# Mutating a helical minibinder against a polyketide cyclase

The site on this polyketide cyclase poses a mixed chemical problem. A helical stretch rich in aromatic side chains lies beside loops that offer aliphatic groups, positive charges and exposed backbone. A binder has to cover the oily surface while accommodating the polar groups around it. Here the candidate is a 74-residue minibinder with three helices.

Target sequence: MLHAFDESATIAGDLDAIWRTVSDVAGWSTWDPHVLESGTDTPFEVGGGGWTISRIVKGRRSYFKLVEVDPGRGYTTESPMPLGKMLIINKYEQAGPGLVKLSRRVEVHGGFAPVYGFFWAKAFQADTRATFEELGREIKLRATRAETSR

Starting binder: SEEYERLLAKAYDLLAEAKEDMKARGIDDPAEIFREGIKVFDKAIKMAEDHKKLVKDLKAIKRFLEEHLEELEQ

Predicted complex (target, then binder):
């Protein structure tokens, strides 16, 4: 069984700035409206991982593993679900001068997929659109801080 | 098994029916939606009571919904 959705957006920025921001797991909660808390004790590479407390599933940690990492281009997390797993597939592409296309595909595999589709999928899809908007804002803020520190 | 898949499909038919019923009744409060979903899985567990493996799986789904409902009500 599979429930899946896709979201994309084009924002101002560059691939290196996006990568530094999205690979900073502990920093996710400072800008991502979906993420209330986040942390990691591993490098951002395949076999690493972390945890989040999300807006949708409050009050407990959701742990993830990194199962694909392509620096500057994307990463995939895998999380346990009842009767299966969730994959969050993130890709970043140059879309023109100073423009990056952000893409996320969420896949829920296994017997829980219809339940996830019914209760959580629409909320996470909406949060993903908000995540993309706030990522654009965060890279601008980080660029300003880097210029000030020089 | 075929019996496992048949009974699981019935549980999802019940969930689809509950979705339409909630829509017709104007239910849009998240906590109420989760309560109705839990009732669906209670019914599904009863329908599957002779299939121990499926009952275990349906109870895991129900528990996940209950934990989320508790968080919503905090």
């Amino acid at each position: 069984m599979l429930h899946a959705f896709d979201e994309s957006a084009t924002i101002a920025g560059d691939l290196d700035a996006i990568w530094r921001t999205v690979s900073d797991v502990a920093g996710w909660s400072t800008w991502d409206p979906h993420v209330l808390e986040s942390g990691t004790d591993t490098p951002f590479e395949v076999g690493g991982g972390g945890w989040t407390i999300s807006r949708i599933v409050k009050g407990r940690r959701s742990y993830f593993k990194l199962v694909e990492v392509d620096p500057g281009r994307g990463y995939t997390t895998e999380s346990p679900m009842p009767l299966g797993k969730m994959l969050i597939i993130n890709k970043y592409e140059q879309a023109g001068p100073g423009l990056v296309k952000l893409s996320r595909r969420v896949e829920v595999h296994g017997g829980f997929a219809p339940v996830y589709g019914f209760f959580w999928a629409k909320a996470f899809q909406a949060d993903t659109r908000a995540t993309f908007e706030e990522l654009g804002r965060e890279i601008k803020l980080r660029a300003t801080r880097a210029e000030t520190s020089r | 098994s075929e019996e496992y898949e048949r009974l699981l499909a019935k549980a999802y038919d019940l969930l689809a029916e509950a979705k339409e019923d909630m829509k017709a009744r104007g239910i849009d409060d998240p906590a109420e939606i989760f309560r109705e979903g839990i009732k669906v899985f209670d019914k599904a567990i009863k329908m599957a009571e002779d299939h121990k493996k499926l009952v275990k799986d349906l109870k895991a789904i129900k528990r996940f919904l209950e934990e989320h409902l508790e968080e919503l009500e905090q």

All structures and binding effects below are computed, and none has been measured.

The target's helical patch includes Phe112, Pro114, Val115, Phe118, Phe119, Trp120 and Lys122. Its loops contribute Met1, Ile56 through Arg60, Pro82, Leu83 and Gly111. Binder helices 1 and 3 make most of the contacts, with helix 2 reaching Phe119 and Trp120. Every mutation is in the binder, and each mutant is built from and compared with the current lead, initially the starting design.

## Mutant 1: A16P and K52P

Binder Ala16 in helix 1 and Lys52 in helix 3 both become proline. Neither has a steady contact with the target.

The mutant is predicted to bind better and becomes the current lead. The prolines make no steady contacts either, and binder Leu15 loses its packing on target Phe119, so the contacts do not explain the gain. Proline usually disrupts a helix, which makes this a poor basis for a general rule.

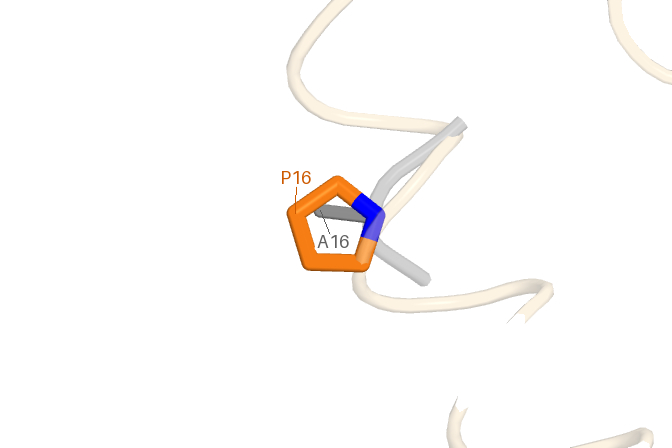
A16P, with no target residue near enough to draw; close-ups show the old side chain in gray, the new one in orange and target residues in blue. Here and below, any dashes link polar atoms that lie close in one sampled model; a bond that most other predictions lack is treated as absent in the text.

## Mutant 2: E71D

Binder Glu71, near the end of helix 3, is shortened to aspartate. The glutamate packs on target Lys58 and Gly59, hydrogen-bonds to the Lys58 backbone and forms a salt bridge with Arg60.

This mutation is expected to help, and it is carried forward. Asp71 gives up the backbone hydrogen bond and the Gly59 contact, but packs on Lys58 and Arg60 and keeps the salt bridge. A shorter acid may hold its charge against this basic loop with less flexibility to lose.

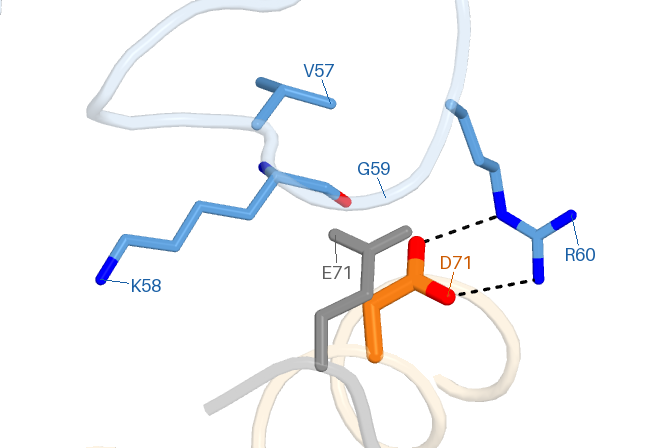
E71D beside target Val57, Lys58, Gly59 and Arg60.

## Mutant 3: L8P and D71L

Binder Leu8, which rests on target Met1, becomes proline. Asp71, paired with target Arg60 and touching Lys58, becomes leucine.

Predicted binding is far worse, so the current lead stands. Pro8 has no steady contact, and Leu71 touches only Gly59, with no salt bridge. Binder Tyr12 also loses its packing on target Gly111 and Val115. A disturbed helix 1 and the missing charge could each contribute.

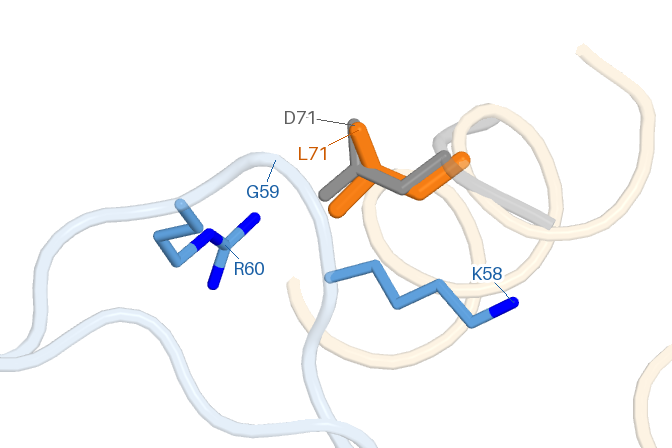
D71L with target Lys58, Gly59 and Arg60.

## Mutant 4: L65I and D71W

Binder Leu65 in helix 3, which packs on target Phe119 and Trp120, becomes isoleucine. Asp71 at the Lys58 and Arg60 loop becomes tryptophan.

Together they are expected to hurt, and neither is kept. Ile65 retains the same partners, while Trp71 lies against target His34, Arg55 and Ile56. Other contacts shift: binder Phe64 gains target Met81, and Leu8 loses Met1. The new packing may not make up for the salt bridge, though the isoleucine could share the blame.

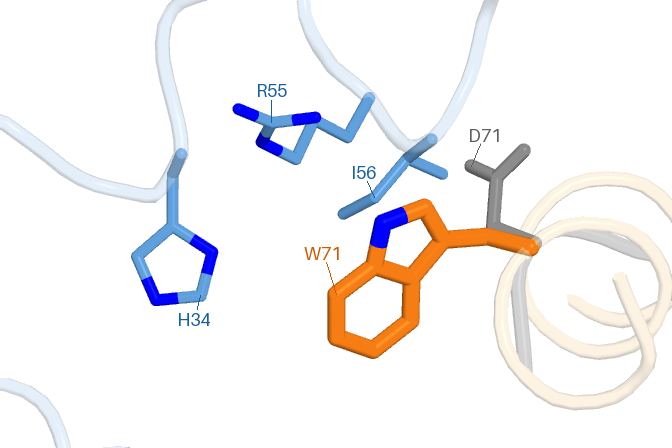
D71W with target His34, Arg55 and Ile56, the old binder laid onto the new pose.

## Mutant 5: Y12M and I61V

Binder Tyr12 in helix 1 becomes methionine, and Ile61 in helix 3 becomes valine. The tyrosine packs on target Met1, Gly111, Pro114 and Val115 and hydrogen-bonds to the Gly111 backbone. The isoleucine touches Leu83, Phe112 and Val115.

This mutant is predicted to bind much worse and is set aside. Met12 keeps only Pro114, and Val61 no longer reaches Leu83. Thinner packing on both helices is a likely cause, but their shares cannot be separated.

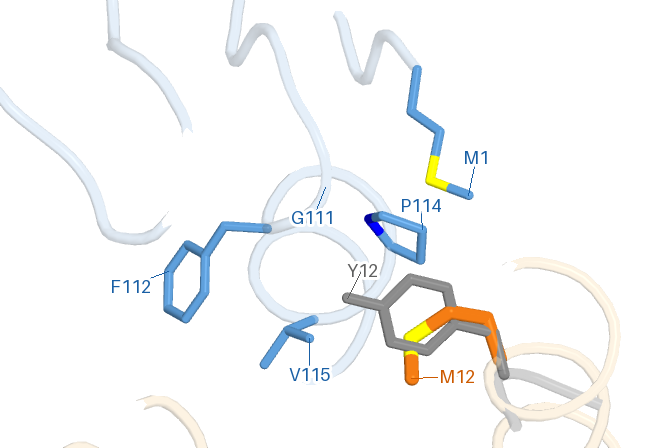
Y12M among target Met1, Gly111, Phe112, Pro114 and Val115.

## Mutant 6: Y4E

Binder Tyr4, early in helix 1, only grazes target Leu83. It becomes glutamate.

The prediction is for worse binding, and Tyr4 stays. Glu4 has no steady target contact. So faint a lost contact explains little; the ring may also support the binder's fold, or a charge may be unwelcome near Leu83.

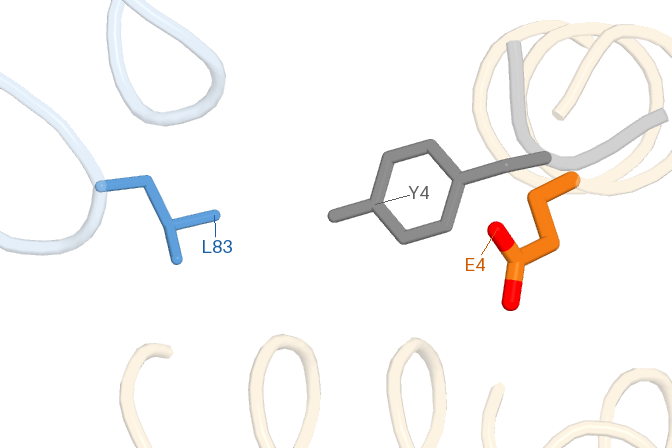
Y4E near target Leu83.

## Mutant 7: E67Q

Binder Glu67 in helix 3 packs on target Arg60. Glutamine keeps its shape while removing the charge.

Predicted binding is essentially unchanged, and the current lead keeps Glu67. Gln67 still lies against Arg60. The charge here appears dispensable, perhaps because binder Asp71 already pairs with that arginine.

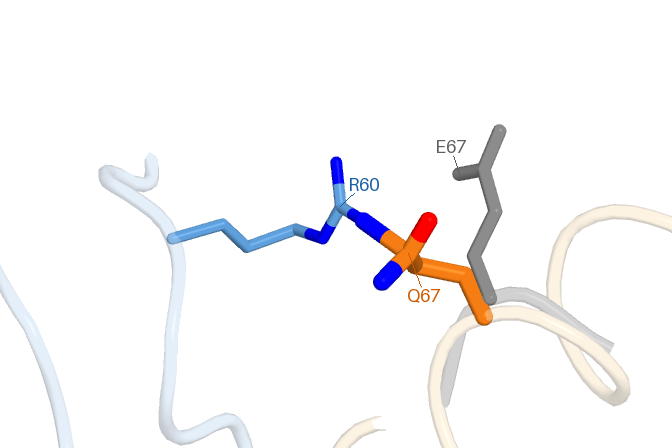
E67Q next to target Arg60.

## Mutant 8: Y12L

Binder Tyr12 becomes leucine, replacing the side chain that touches target Met1, Gly111, Pro114 and Val115 and hydrogen-bonds to the Gly111 backbone.

The result is predicted to bind better and takes over as the current lead. Leu12 packs on Met1 and Pro114 without the hydrogen bond, and binder Leu15 gains target Val115. The compact leucine may let helix 1 settle more comfortably. Unlike methionine in mutant 5, it preserves the Met1 contact.

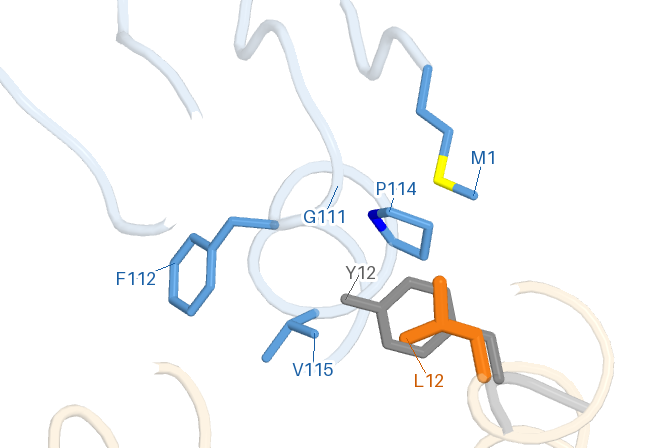
Y12L with target Met1, Gly111, Phe112, Pro114 and Val115.

## Mutant 9: L15D

Binder Leu15 in helix 1 packs on target Val115 and Phe118. It becomes aspartate.

The change is expected to hurt badly and is dropped. The complex cannot be modelled with confidence, so no new contacts can be assigned. Aspartate probably fails on both shape and polarity: it removes leucine's packing and brings a charge to a surface with nothing to replace its surrounding water.

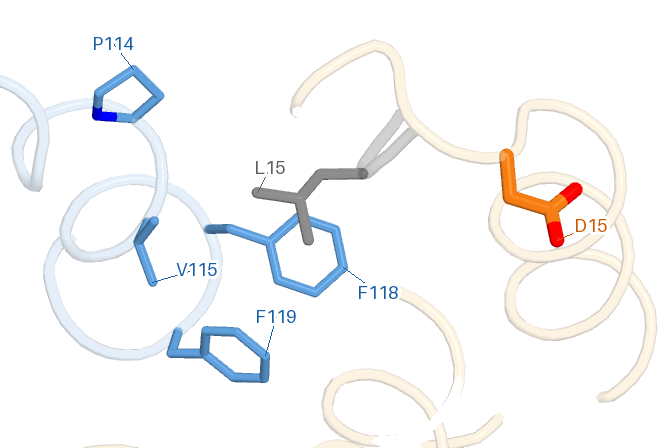
L15D by target Pro114, Val115, Phe118 and Phe119, the mutant laid onto the earlier design's pose.

## Mutant 10: L8M and M22D

Binder Leu8, against target Met1, becomes methionine. Further along helix 1, Met22, against target Phe118, becomes aspartate.

The pair is predicted to bind far worse, leaving the current lead in place. Met8 only brushes Met1, and Asp22 has no steady contact. Binder Leu12 also loses Met1, while Leu15 and Phe41 lose target Val115. Weakening two separate anchors may loosen the whole helix.

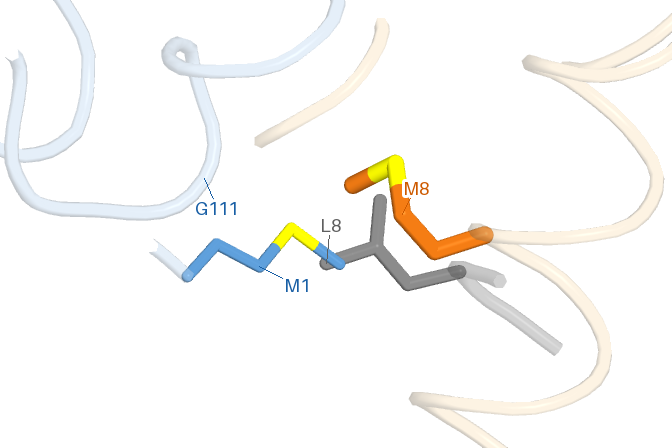
L8M near target Met1 and Gly111.

## Mutant 11: L12D

Binder Leu12, packed on target Met1 and Pro114, becomes aspartate.

Modelled binding falls sharply, and leucine is retained. Asp12 touches Pro114 but loses Met1. The two side chains branch alike, so the likely problem is chemical: a carboxylate is costly to bury among nonpolar neighbours.

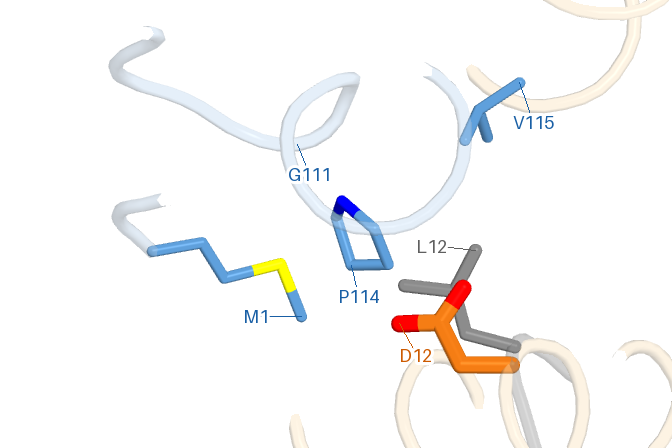
L12D with target Met1, Gly111, Pro114 and Val115.

## Mutant 12: L8Y and F64Y

Two binder residues become tyrosine: Leu8, which touches target Met1, and Phe64 in helix 3, which packs on Pro82, Phe112 and Trp120.

These mutations are expected to help, and both enter the current lead. Tyr8 packs on Met1 and Gly111 and hydrogen-bonds to the Gly111 backbone. Tyr64 keeps the same partners, while binder Leu15 loses target Val115. Tyr8 thus recovers, from one helical turn away, the backbone bond that Tyr12 once made. That is a plausible source of the gain, although neither mutation is tested alone.

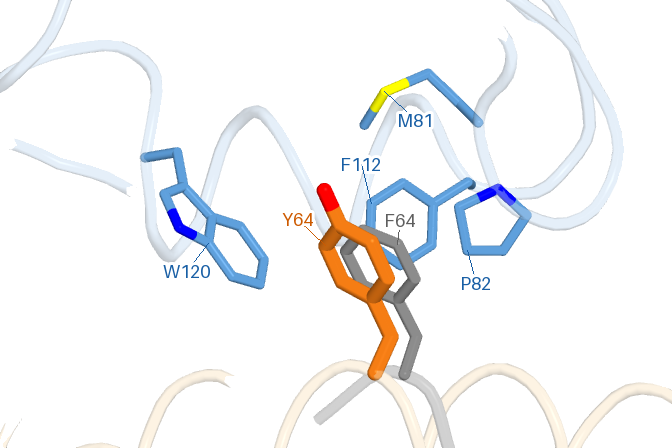
F64Y against target Met81, Pro82, Phe112 and Trp120.

## Mutant 13: H68I

Binder His68 in helix 3 becomes isoleucine. The histidine hydrogen-bonds to the backbone of target Ile56 and to Trp120, on which it also packs.

This mutant is predicted to bind much worse, so His68 stays. Ile68 still packs on Trp120 but cannot make the hydrogen bonds. The salt bridge from binder Asp71 to target Arg60 also disappears, as does Leu15's contact with Phe119. Histidine probably positions this end of the helix through directional bonds that nonpolar bulk cannot replace.

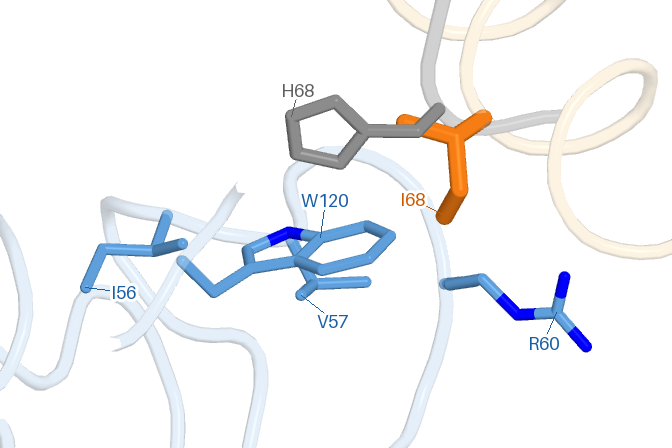
H68I with target Ile56, Val57, Arg60 and Trp120.

## Mutant 14: Y4M and L12T

Binder Tyr4, in faint contact with target Leu83, becomes methionine. Leu12, on target Met1 and Pro114, becomes threonine.

The combination is expected to hurt and is not kept. Met4 has no steady contact, and Thr12 holds only Pro114. Binder Leu15 regains target Val115, but His68 loses its bond to the Ile56 backbone. Threonine may be too short and polar to reach Met1, and losing Tyr4 may add to the cost, as mutant 6 suggests.

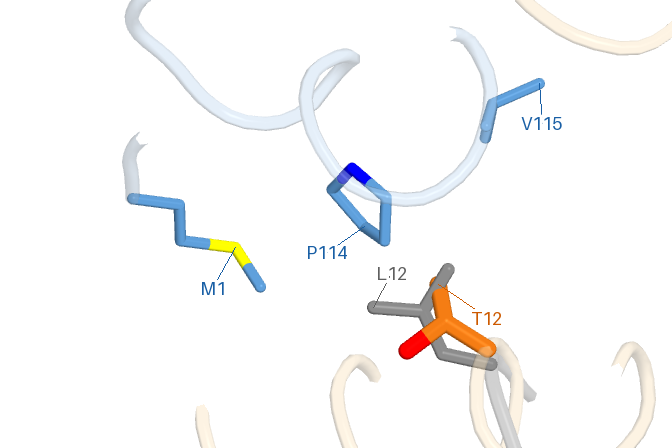
L12T beside target Met1, Pro114 and Val115.

## Mutant 15: L15P

Binder Leu15, which now packs on target Phe118 and Phe119, becomes proline.

Binding is predicted to be far worse, and the current lead is unchanged. Pro15 scarcely reaches Phe118 and loses Phe119, and binder Glu67 no longer packs on target Arg60. Proline probably lacks the reach to cover the rings, and directly before Pro16 it may also distort the helix.

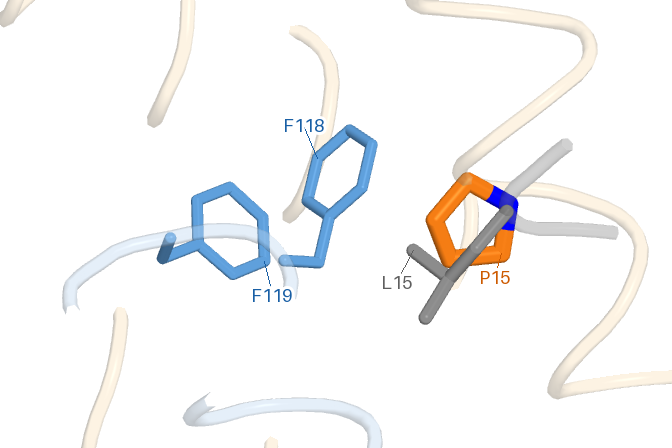
L15P facing target Phe118 and Phe119.

## Mutant 16: L12N and L14N

Binder Leu12, touching target Met1 and Pro114, and Leu14, which has no steady target contact, both become asparagine.

They are expected to hurt severely and are discarded. No reliable bound arrangement emerges. A polar amide at position 12 would suit the nonpolar patch poorly, and the change at 14 may weaken the binder's own fold.

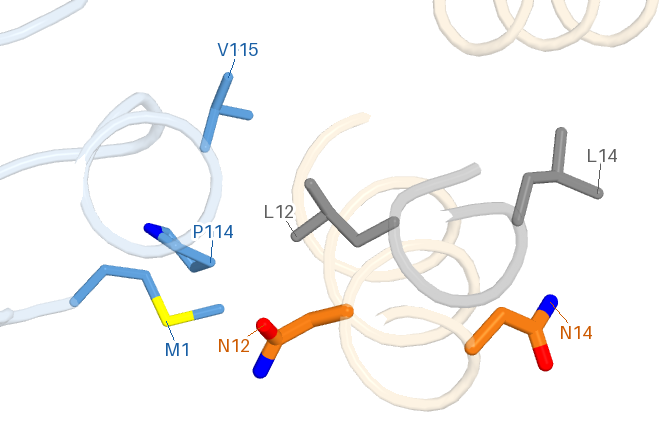
L12N and L14N with target Met1, Pro114 and Val115.

## Mutant 17: L15A and D57I

Binder Leu15, on target Phe118 and Phe119, becomes alanine. Asp57 in helix 3, which packs on target Leu83, becomes isoleucine.

The mutant is predicted to bind far worse and is not adopted. Its placement on the target is too uncertain to read contacts from. Alanine likely leaves the phenylalanines uncovered, consistent with the other losses of Leu15, but the effect of D57I remains unresolved.

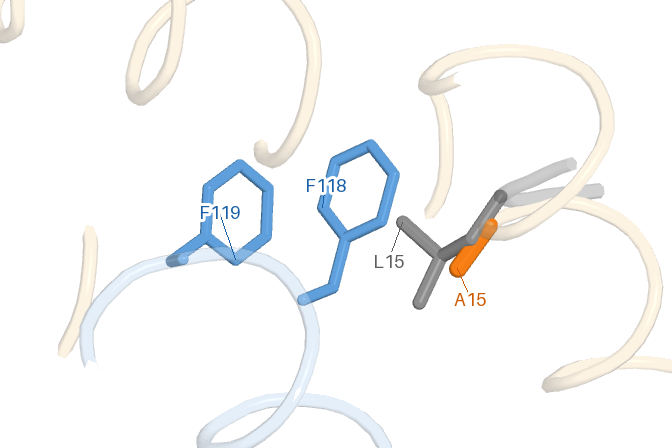
L15A opposite target Phe118 and Phe119.

## The resulting design

The best design is mutant 12, carrying L8Y, Y12L, A16P, K52P, F64Y and E71D. It is predicted to bind far better than the starting design, and its interface is modelled with confidence.

Final binder: SEEYERLYAKALDLLPEAKEDMKARGIDDPAEIFREGIKVFDKAIKMAEDHPKLVKDLKAIKRYLEEHLEDLEQ

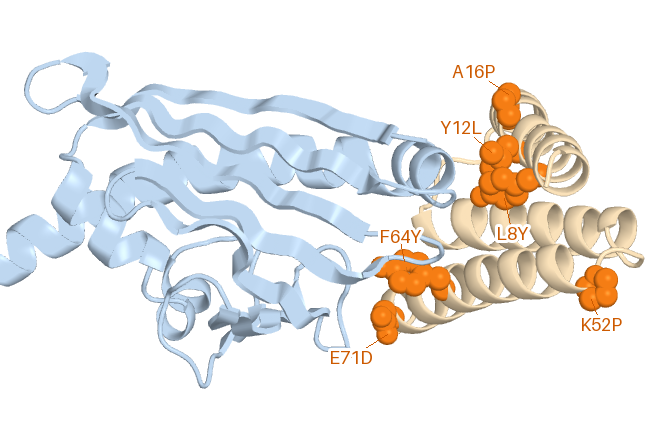
The final complex, with the target pale blue, the binder pale orange and side chains that differ from the start as orange spheres.

## What this target wants from a binder

The predictions favor nonpolar coverage along helix 1. Binder Leu12 fits target Met1 and Pro114, and Leu15 covers Phe118 and Phe119. Aspartate at either position, or proline at 15, is expected to hurt badly, and every mutant with a smaller or polar replacement for these leucines is predicted to bind worse. Tyrosine at 8, reaching the Gly111 backbone, is favored together with tyrosine at 64.

The modelled hydrophobic contact continues through binder Met22, Ile33, Phe34, Ile61, Tyr64 and Leu65. These are reasonable to preserve, though none is tested alone. Tyr4 is also favored despite its slight contact, while the benefit of the two prolines remains unexplained.

At the target's loop from Ile56 to Arg60, the predictions favor polar partners: His68 for hydrogen bonds to Ile56 and nearby Trp120, and a short acid at 71 for Arg60. Position 67 tolerates a neutral amide. They argue against isoleucine at 68 and, less firmly because other mutations accompany them, against hydrophobic residues at 71.